Q: The target is a bacterial four helix bundle protein with this sequence: MALVESIYQCTNTFPSEEKFGLLSQMRRCAVSIPSNIAEGAAKSSAADYSRFLTIAIGSLSELDTQLELSKRLQFLNDAAFESLDSQLGSISRMLIGLRRSIRSKA

The starting design is a 70-residue minibinder: SAEEELREAIIAQGEKLLLAMHEAKPERELRKELRKLKRLADRLGDPSFFGFFRAAKVVFERYMAKRRAQ

Here is the predicted structure of the unmutated complex.
Amino acid sequence: MALVESIYQCTNTFPSEEKFGLLSQMRRCAVSIPSNIAEGAAKSSAADYSRFLTIAIGSLSELDTQLELSKRLQFLNDAAFESLDSQLGSISRMLIGLRRSIRSKA
Amino acid sequence: SAEEELREAIIAQGEKLLLAMHEAKPERELRKELRKLKRLADRLGDPSFFGFFRAAKVVFERYMAKRRAQ
Repeated sequence: MALVESIYQCTNTFPSEEKFGLLSQMRRCAVSIPSNIAEGAAKSSAADYSRFLTIAIGSLSELDTQLELSKRLQFLNDAAFESLDSQLGSISRMLIGLRRSIRSKA
Repeated sequence: SAEEELREAIIAQGEKLLLAMHEAKPERELRKELRKLKRLADRLGDPSFFGFFRAAKVVFERYMAKRRAQ
């Protein structure tokens, strides 16, 4: 299941009062990540790519915080949290490594 | 452990794919790298890493759409 789909599915069970707060923020972050990576990858300069990767990494960090909050508020069970958290961590490590590689070549 | 090494290999393969996209490698080569990523994720069998592969596929598809529009 793609990250965006997973976030939409897990937030469908959130209390309706979070519709305009936590749920909305999580979904925006989830969509932003692949969009910024793809936008950056299509750019001709390493500096532009690095900038878009930095934006995507920031969205990952924000989403990770929102997932932890969702777990603490019991909107998200432990198994769903662990699966999503592992996925975000792996993507974050990939982007950080890529950004480092691009910067060392610039 | 073997699982930790495989997880590291999956992340490194994702990096390789994203770098190849930036280098504007031929579509055939990018699809080859994406298939390698899928094989590694399937071998590990961890749902979170299958999710990782699917995230990379979405990025690849969005990238190809942008590239074709040029």

Where do the two meet?

A: Binder helix 1 lies against target residues including A41, Y49, M94 and L98, and reaches the loop at K43. Binder helix 3 covers the target's S86 to M94 region, its N-terminus and the helical stretch from P34 to A42. All structures and binding effects here are computed predictions, not experimental measurements.

Q: What does H22Y do to the starting binder?

A: It is predicted to weaken binding. H22, on binder helix 1, hydrogen bonds to the backbone of target K43 and rests against target Y49. Tyrosine may be too long for that spot, but this design has no reliable pose to confirm it. The starting design remains the current lead.

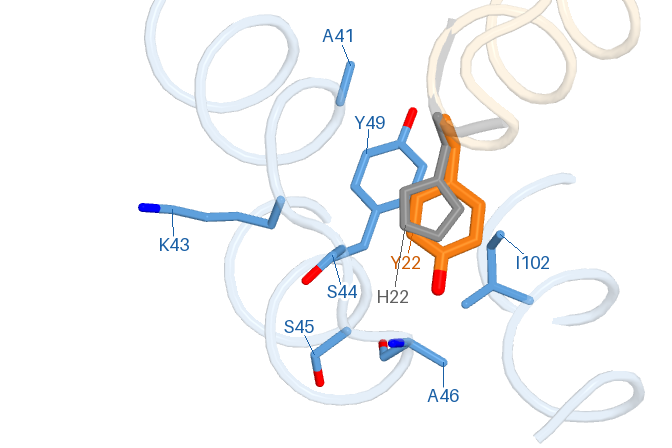
H22Y, with the old side chain in gray, the new one in orange, and target residues including K43 and Y49 in blue. Throughout, dashed lines are the polar contacts of just the one model drawn; some don't hold up in repeat predictions, and the text doesn't count them.

Q: How about R62I, on binder helix 3?

A: This change is predicted to strengthen binding greatly. Arginine hydrogen bonds to target S35, whereas isoleucine packs against target A38. A compact hydrophobic side chain seems to suit this patch better than a long, charged one. The R62I design becomes the current lead.

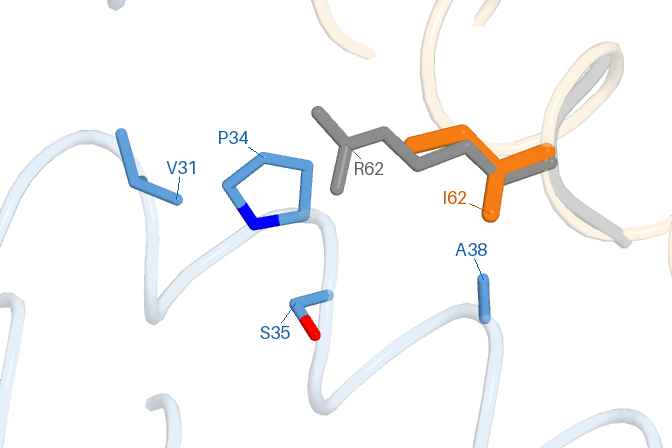
R62I beside target P34, S35 and A38.

Q: And if K66I is added?

A: Predicted binding is much weaker, so the change is dropped. Binder K66, a turn further along helix 3, lies against target A38 and E39 and forms a salt bridge with the latter. Isoleucine cannot pair with that charge, a plausible cause, though this design's placement is uncertain.

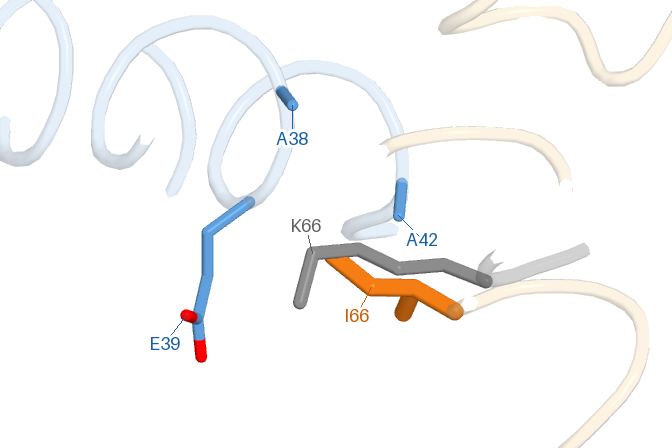
K66I with target A38, E39 and A42.

Q: What happens with H22K?

A: It is predicted to weaken binding sharply. In the current lead, binder H22 bonds to the target's K43 backbone and touches its S44 and Y49. No dependable pose emerges with lysine; perhaps a flexible, charged chain cannot fill the space as a ring does.

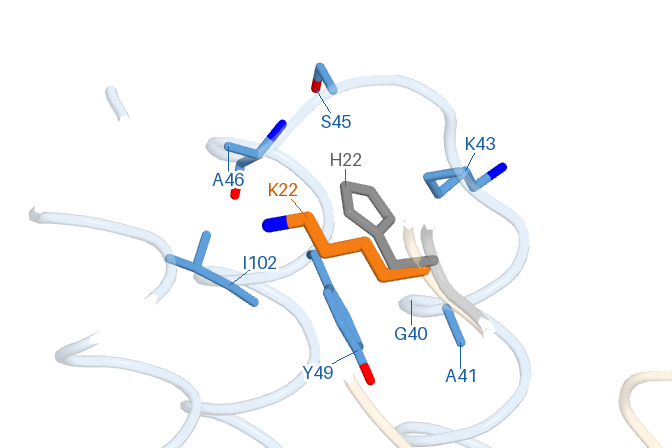
H22K laid onto the earlier design's pose, near target A41, K43 and Y49.

Q: How does Y63V fare?

A: Binding is predicted to weaken a great deal. The tyrosine on binder helix 3 covers target A41 and A42, whose small side chains leave room for a broad ring. Valine is probably too short to cover them, although its own contacts cannot be assigned reliably.

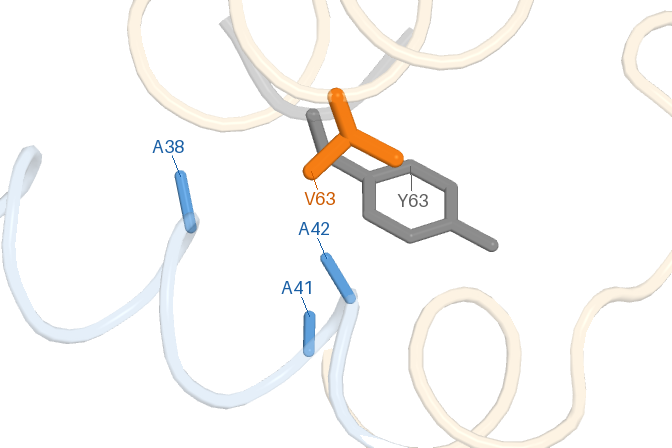
Y63V opposite target A38, A41 and A42.

Q: What about I62T?

A: The prediction is far weaker binding. Threonine branches like isoleucine but is smaller and carries a hydroxyl. The design's pose is unresolved, yet the result fits the idea that the contact with target A38 needs a nonpolar surface.

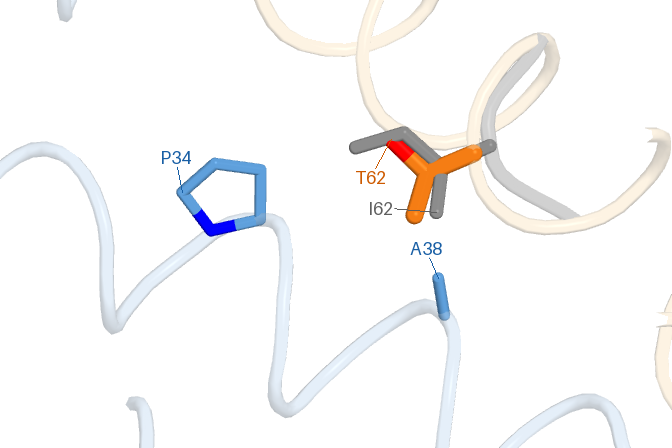
I62T next to target P34 and A38.

Q: What is the effect of V58E?

A: It is predicted to strengthen binding. Valine on binder helix 3 only grazes target A2 and P34, while the longer glutamate packs against P34. Binder I62 also gains contact with target P34, and the backbone of binder G51 hydrogen bonds to target Q87. No salt bridge appears, so reach may matter more than charge. The current lead is now V58E+R62I.

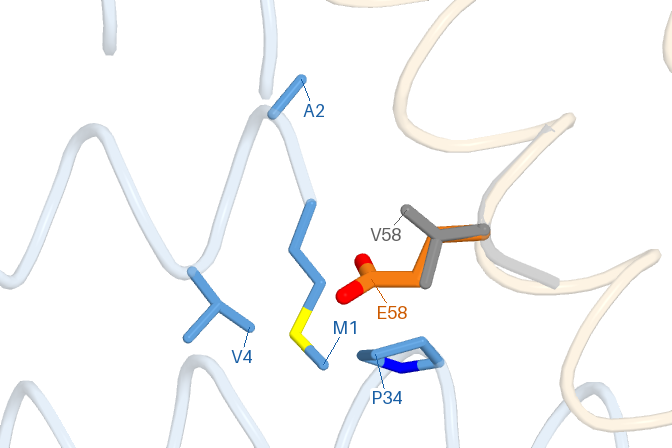
V58E among target M1, A2, V4 and P34.

Q: How does K66I behave on this background?

A: It weakens predicted binding, though less severely than before. Isoleucine sits against target A38, E39 and A42, but the lysine's salt bridge to E39 is gone. Packing apparently cannot make up for the charge pair, and the binder keeps K66.

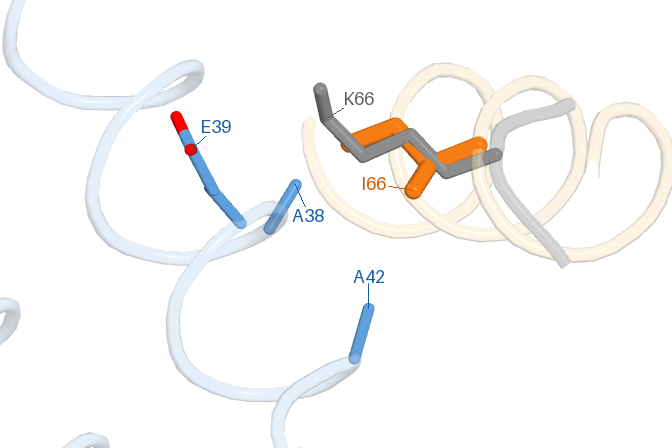
K66I alongside target A38, E39 and A42.

Q: And I62V?

A: Binding is predicted to weaken. Binder I62 touches both P34 and A38 on the target, while valine, one carbon smaller, retains only A38. This suggests that the position needs size as well as hydrophobicity.

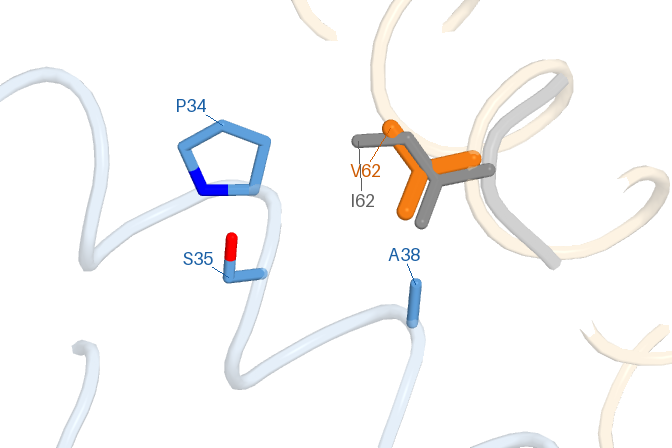
I62V near target P34, S35 and A38.

Q: What does S48A do?

A: Predicted binding is essentially unchanged. The serine on binder helix 3 hydrogen bonds to target S86 and contacts both S86 and Q87. Alanine keeps the packing without the bond, which may be worth little because water can replace it. The current lead retains serine.

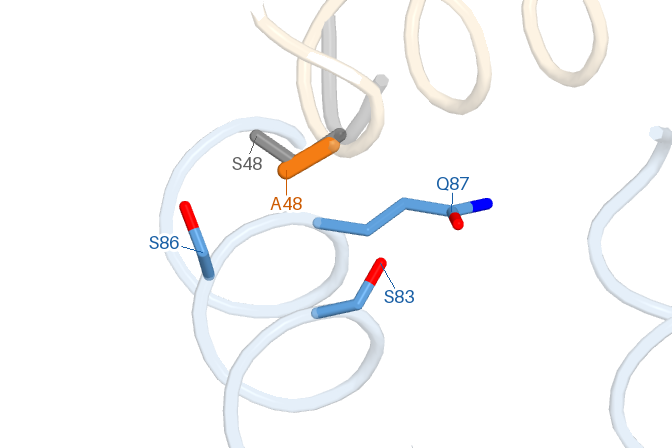
S48A with target S83, S86 and Q87.

Q: How about K66Q?

A: This change is predicted to weaken binding substantially. Neutral glutamine loses the salt bridge and merely brushes target A38, E39 and A42. It offers neither lysine's charge nor isoleucine's packing, which may explain why it fares worse than either on this background.

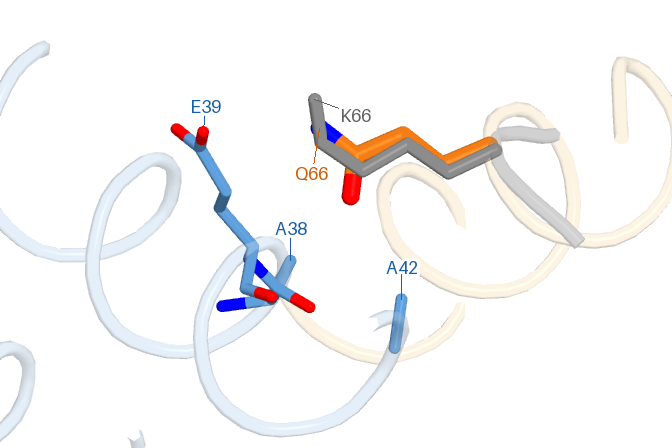
K66Q facing target A38, E39 and A42.

Q: What comes of A55T?

A: Binding is predicted to strengthen. Alanine on binder helix 3 hardly reaches target A2, Q87 and I91. Threonine hydrogen bonds to the target's L3 backbone and Q87 and packs against its I91, while binder G51 loses its bond to Q87. Having both a hydroxyl and a methyl group seems to suit this partly polar site. The current lead becomes A55T+V58E+R62I.

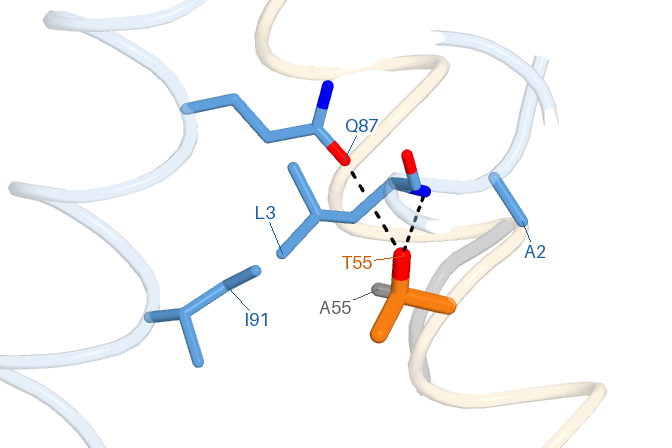
A55T amid target A2, L3, Q87 and I91.

Q: Back on binder helix 1, what does H22L do?

A: It is predicted to weaken binding. Histidine here bonds to the backbones of target A41 and K43 and touches S45 and Y49. Leucine packs against target S44, Y49 and I102, but its side chain cannot hydrogen bond. Binder L18 also loses its backbone bond to target Y49, and binder K66 its contact with target A38. The new packing apparently falls short of repaying these losses.

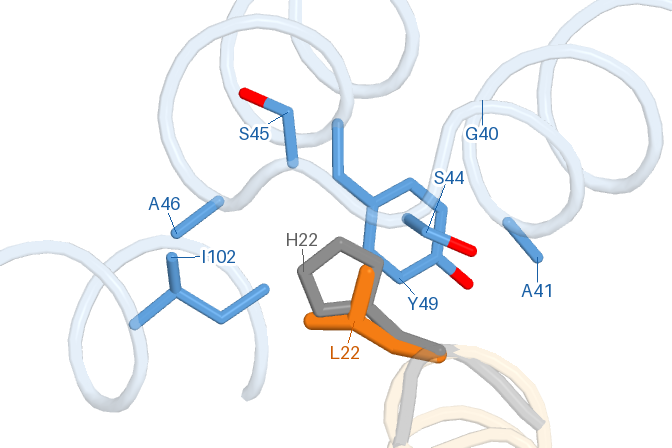
H22L near target A41, S44, Y49 and I102.

Q: And E15F?

A: Predicted binding stays about level. Glutamate on binder helix 1 lies against target M94 and G97, whereas phenylalanine meets G97, L98 and S101. Meanwhile, binder S48 stops packing against target S86 and Q87. This looks like an even trade, and the change is not kept.

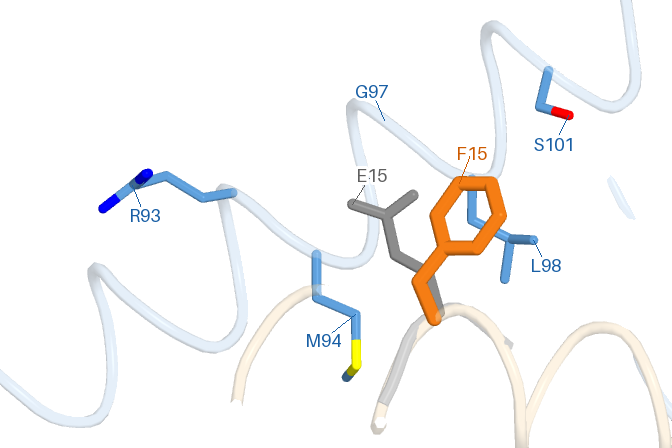
E15F beside target M94, G97, L98 and S101.

Q: What happens with F49H?

A: It makes little difference to predicted binding. Phenylalanine on binder helix 3 rests on target S90, which histidine only skims. Binder S48 exchanges its packing on target S86 and Q87 for a bond to the Q87 backbone. Either that compensates or the ring's contact matters little. The current lead keeps F49.

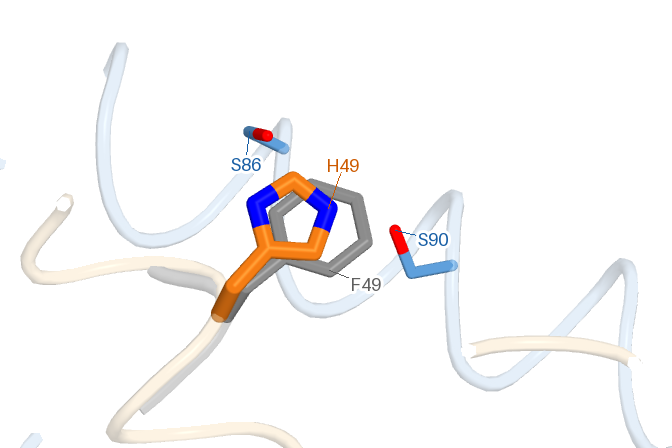
F49H with target S86 and S90.

Q: How does F52Y fare?

A: The change is predicted to weaken binding and is set aside. Both rings reach from binder helix 3 to target S90, I91 and M94, so the contacts do not explain the difference. One possibility is the cost of burying a hydroxyl in a largely nonpolar patch.

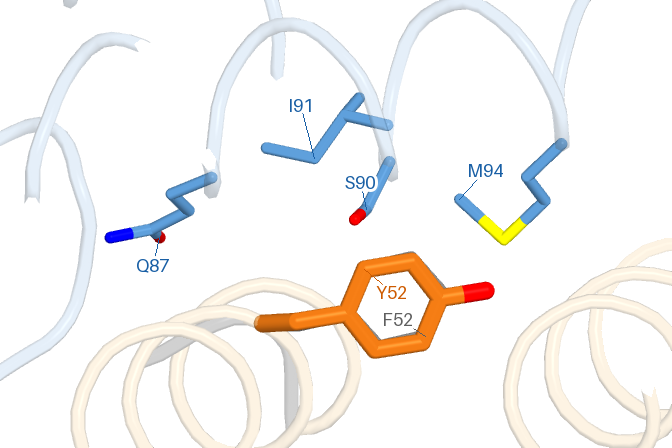
F52Y against target Q87, S90, I91 and M94.

Q: What about H22F?

A: Predicted binding is about the same, so histidine stays. Phenylalanine gives up the bonds to the target's A41 and K43 backbones but packs against its S45, A46, Y49 and I102. Target K105 gains a contact with binder L19 and a salt bridge with binder E23. In return, binder L18 loses its bond to target Y49, and binder E58 and K66 lose their packing on target P34 and A38, respectively. The gains and losses appear to cancel.

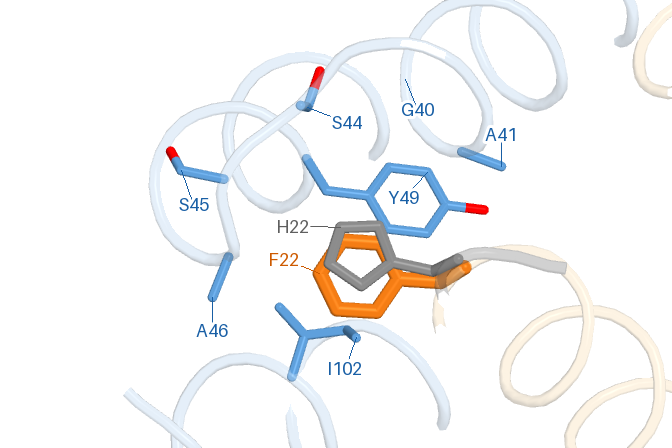
H22F among target S45, A46, Y49 and I102.

Q: Which design comes out best overall?

A: A55T+V58E+R62I, which is predicted to bind far more strongly than the starting design and has a confidently modelled interface. Its sequence is: SAEEELREAIIAQGEKLLLAMHEAKPERELRKELRKLKRLADRLGDPSFFGFFRTAKEVFEIYMAKRRAQ

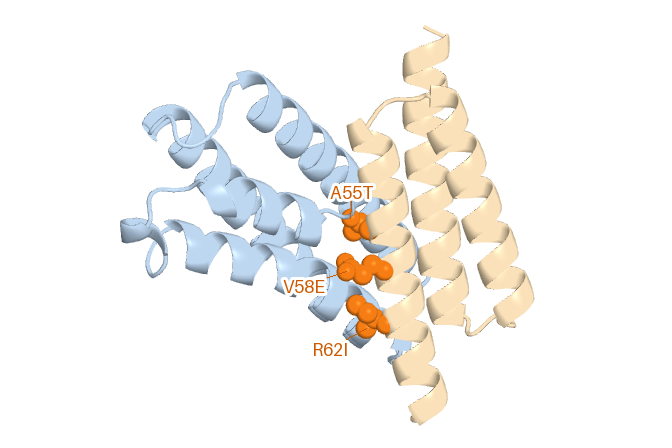
The whole final complex, with the target in pale blue, the binder in pale orange and the changed side chains T55, E58 and I62 as orange spheres.

Q: So what does this target want from a binder?

A: The predictions favor close coverage of the target's P34 to A42 stretch by binder helix 3. That means a side chain with glutamate's reach at 58, hydrophobic isoleucine at 62, a broad ring at 63 and a positive charge at 66 to meet target E39. On the same binder helix, threonine at 55 links the target's L3 backbone with its Q87, and phenylalanine at 52 suits target I91 and M94.

On binder helix 1, I11, L18 and L19 provide nonpolar packing around target M94 and L98, though no design tests them. Position 22 does best with histidine or phenylalanine. Binder positions 15, 48 and 49 each tolerate the substitution tried.

The predictions argue against removing the binder's charge at 66, shrinking 62 or 63, making 62 polar, adding a hydroxyl at 52, or placing lysine, leucine or tyrosine at 22.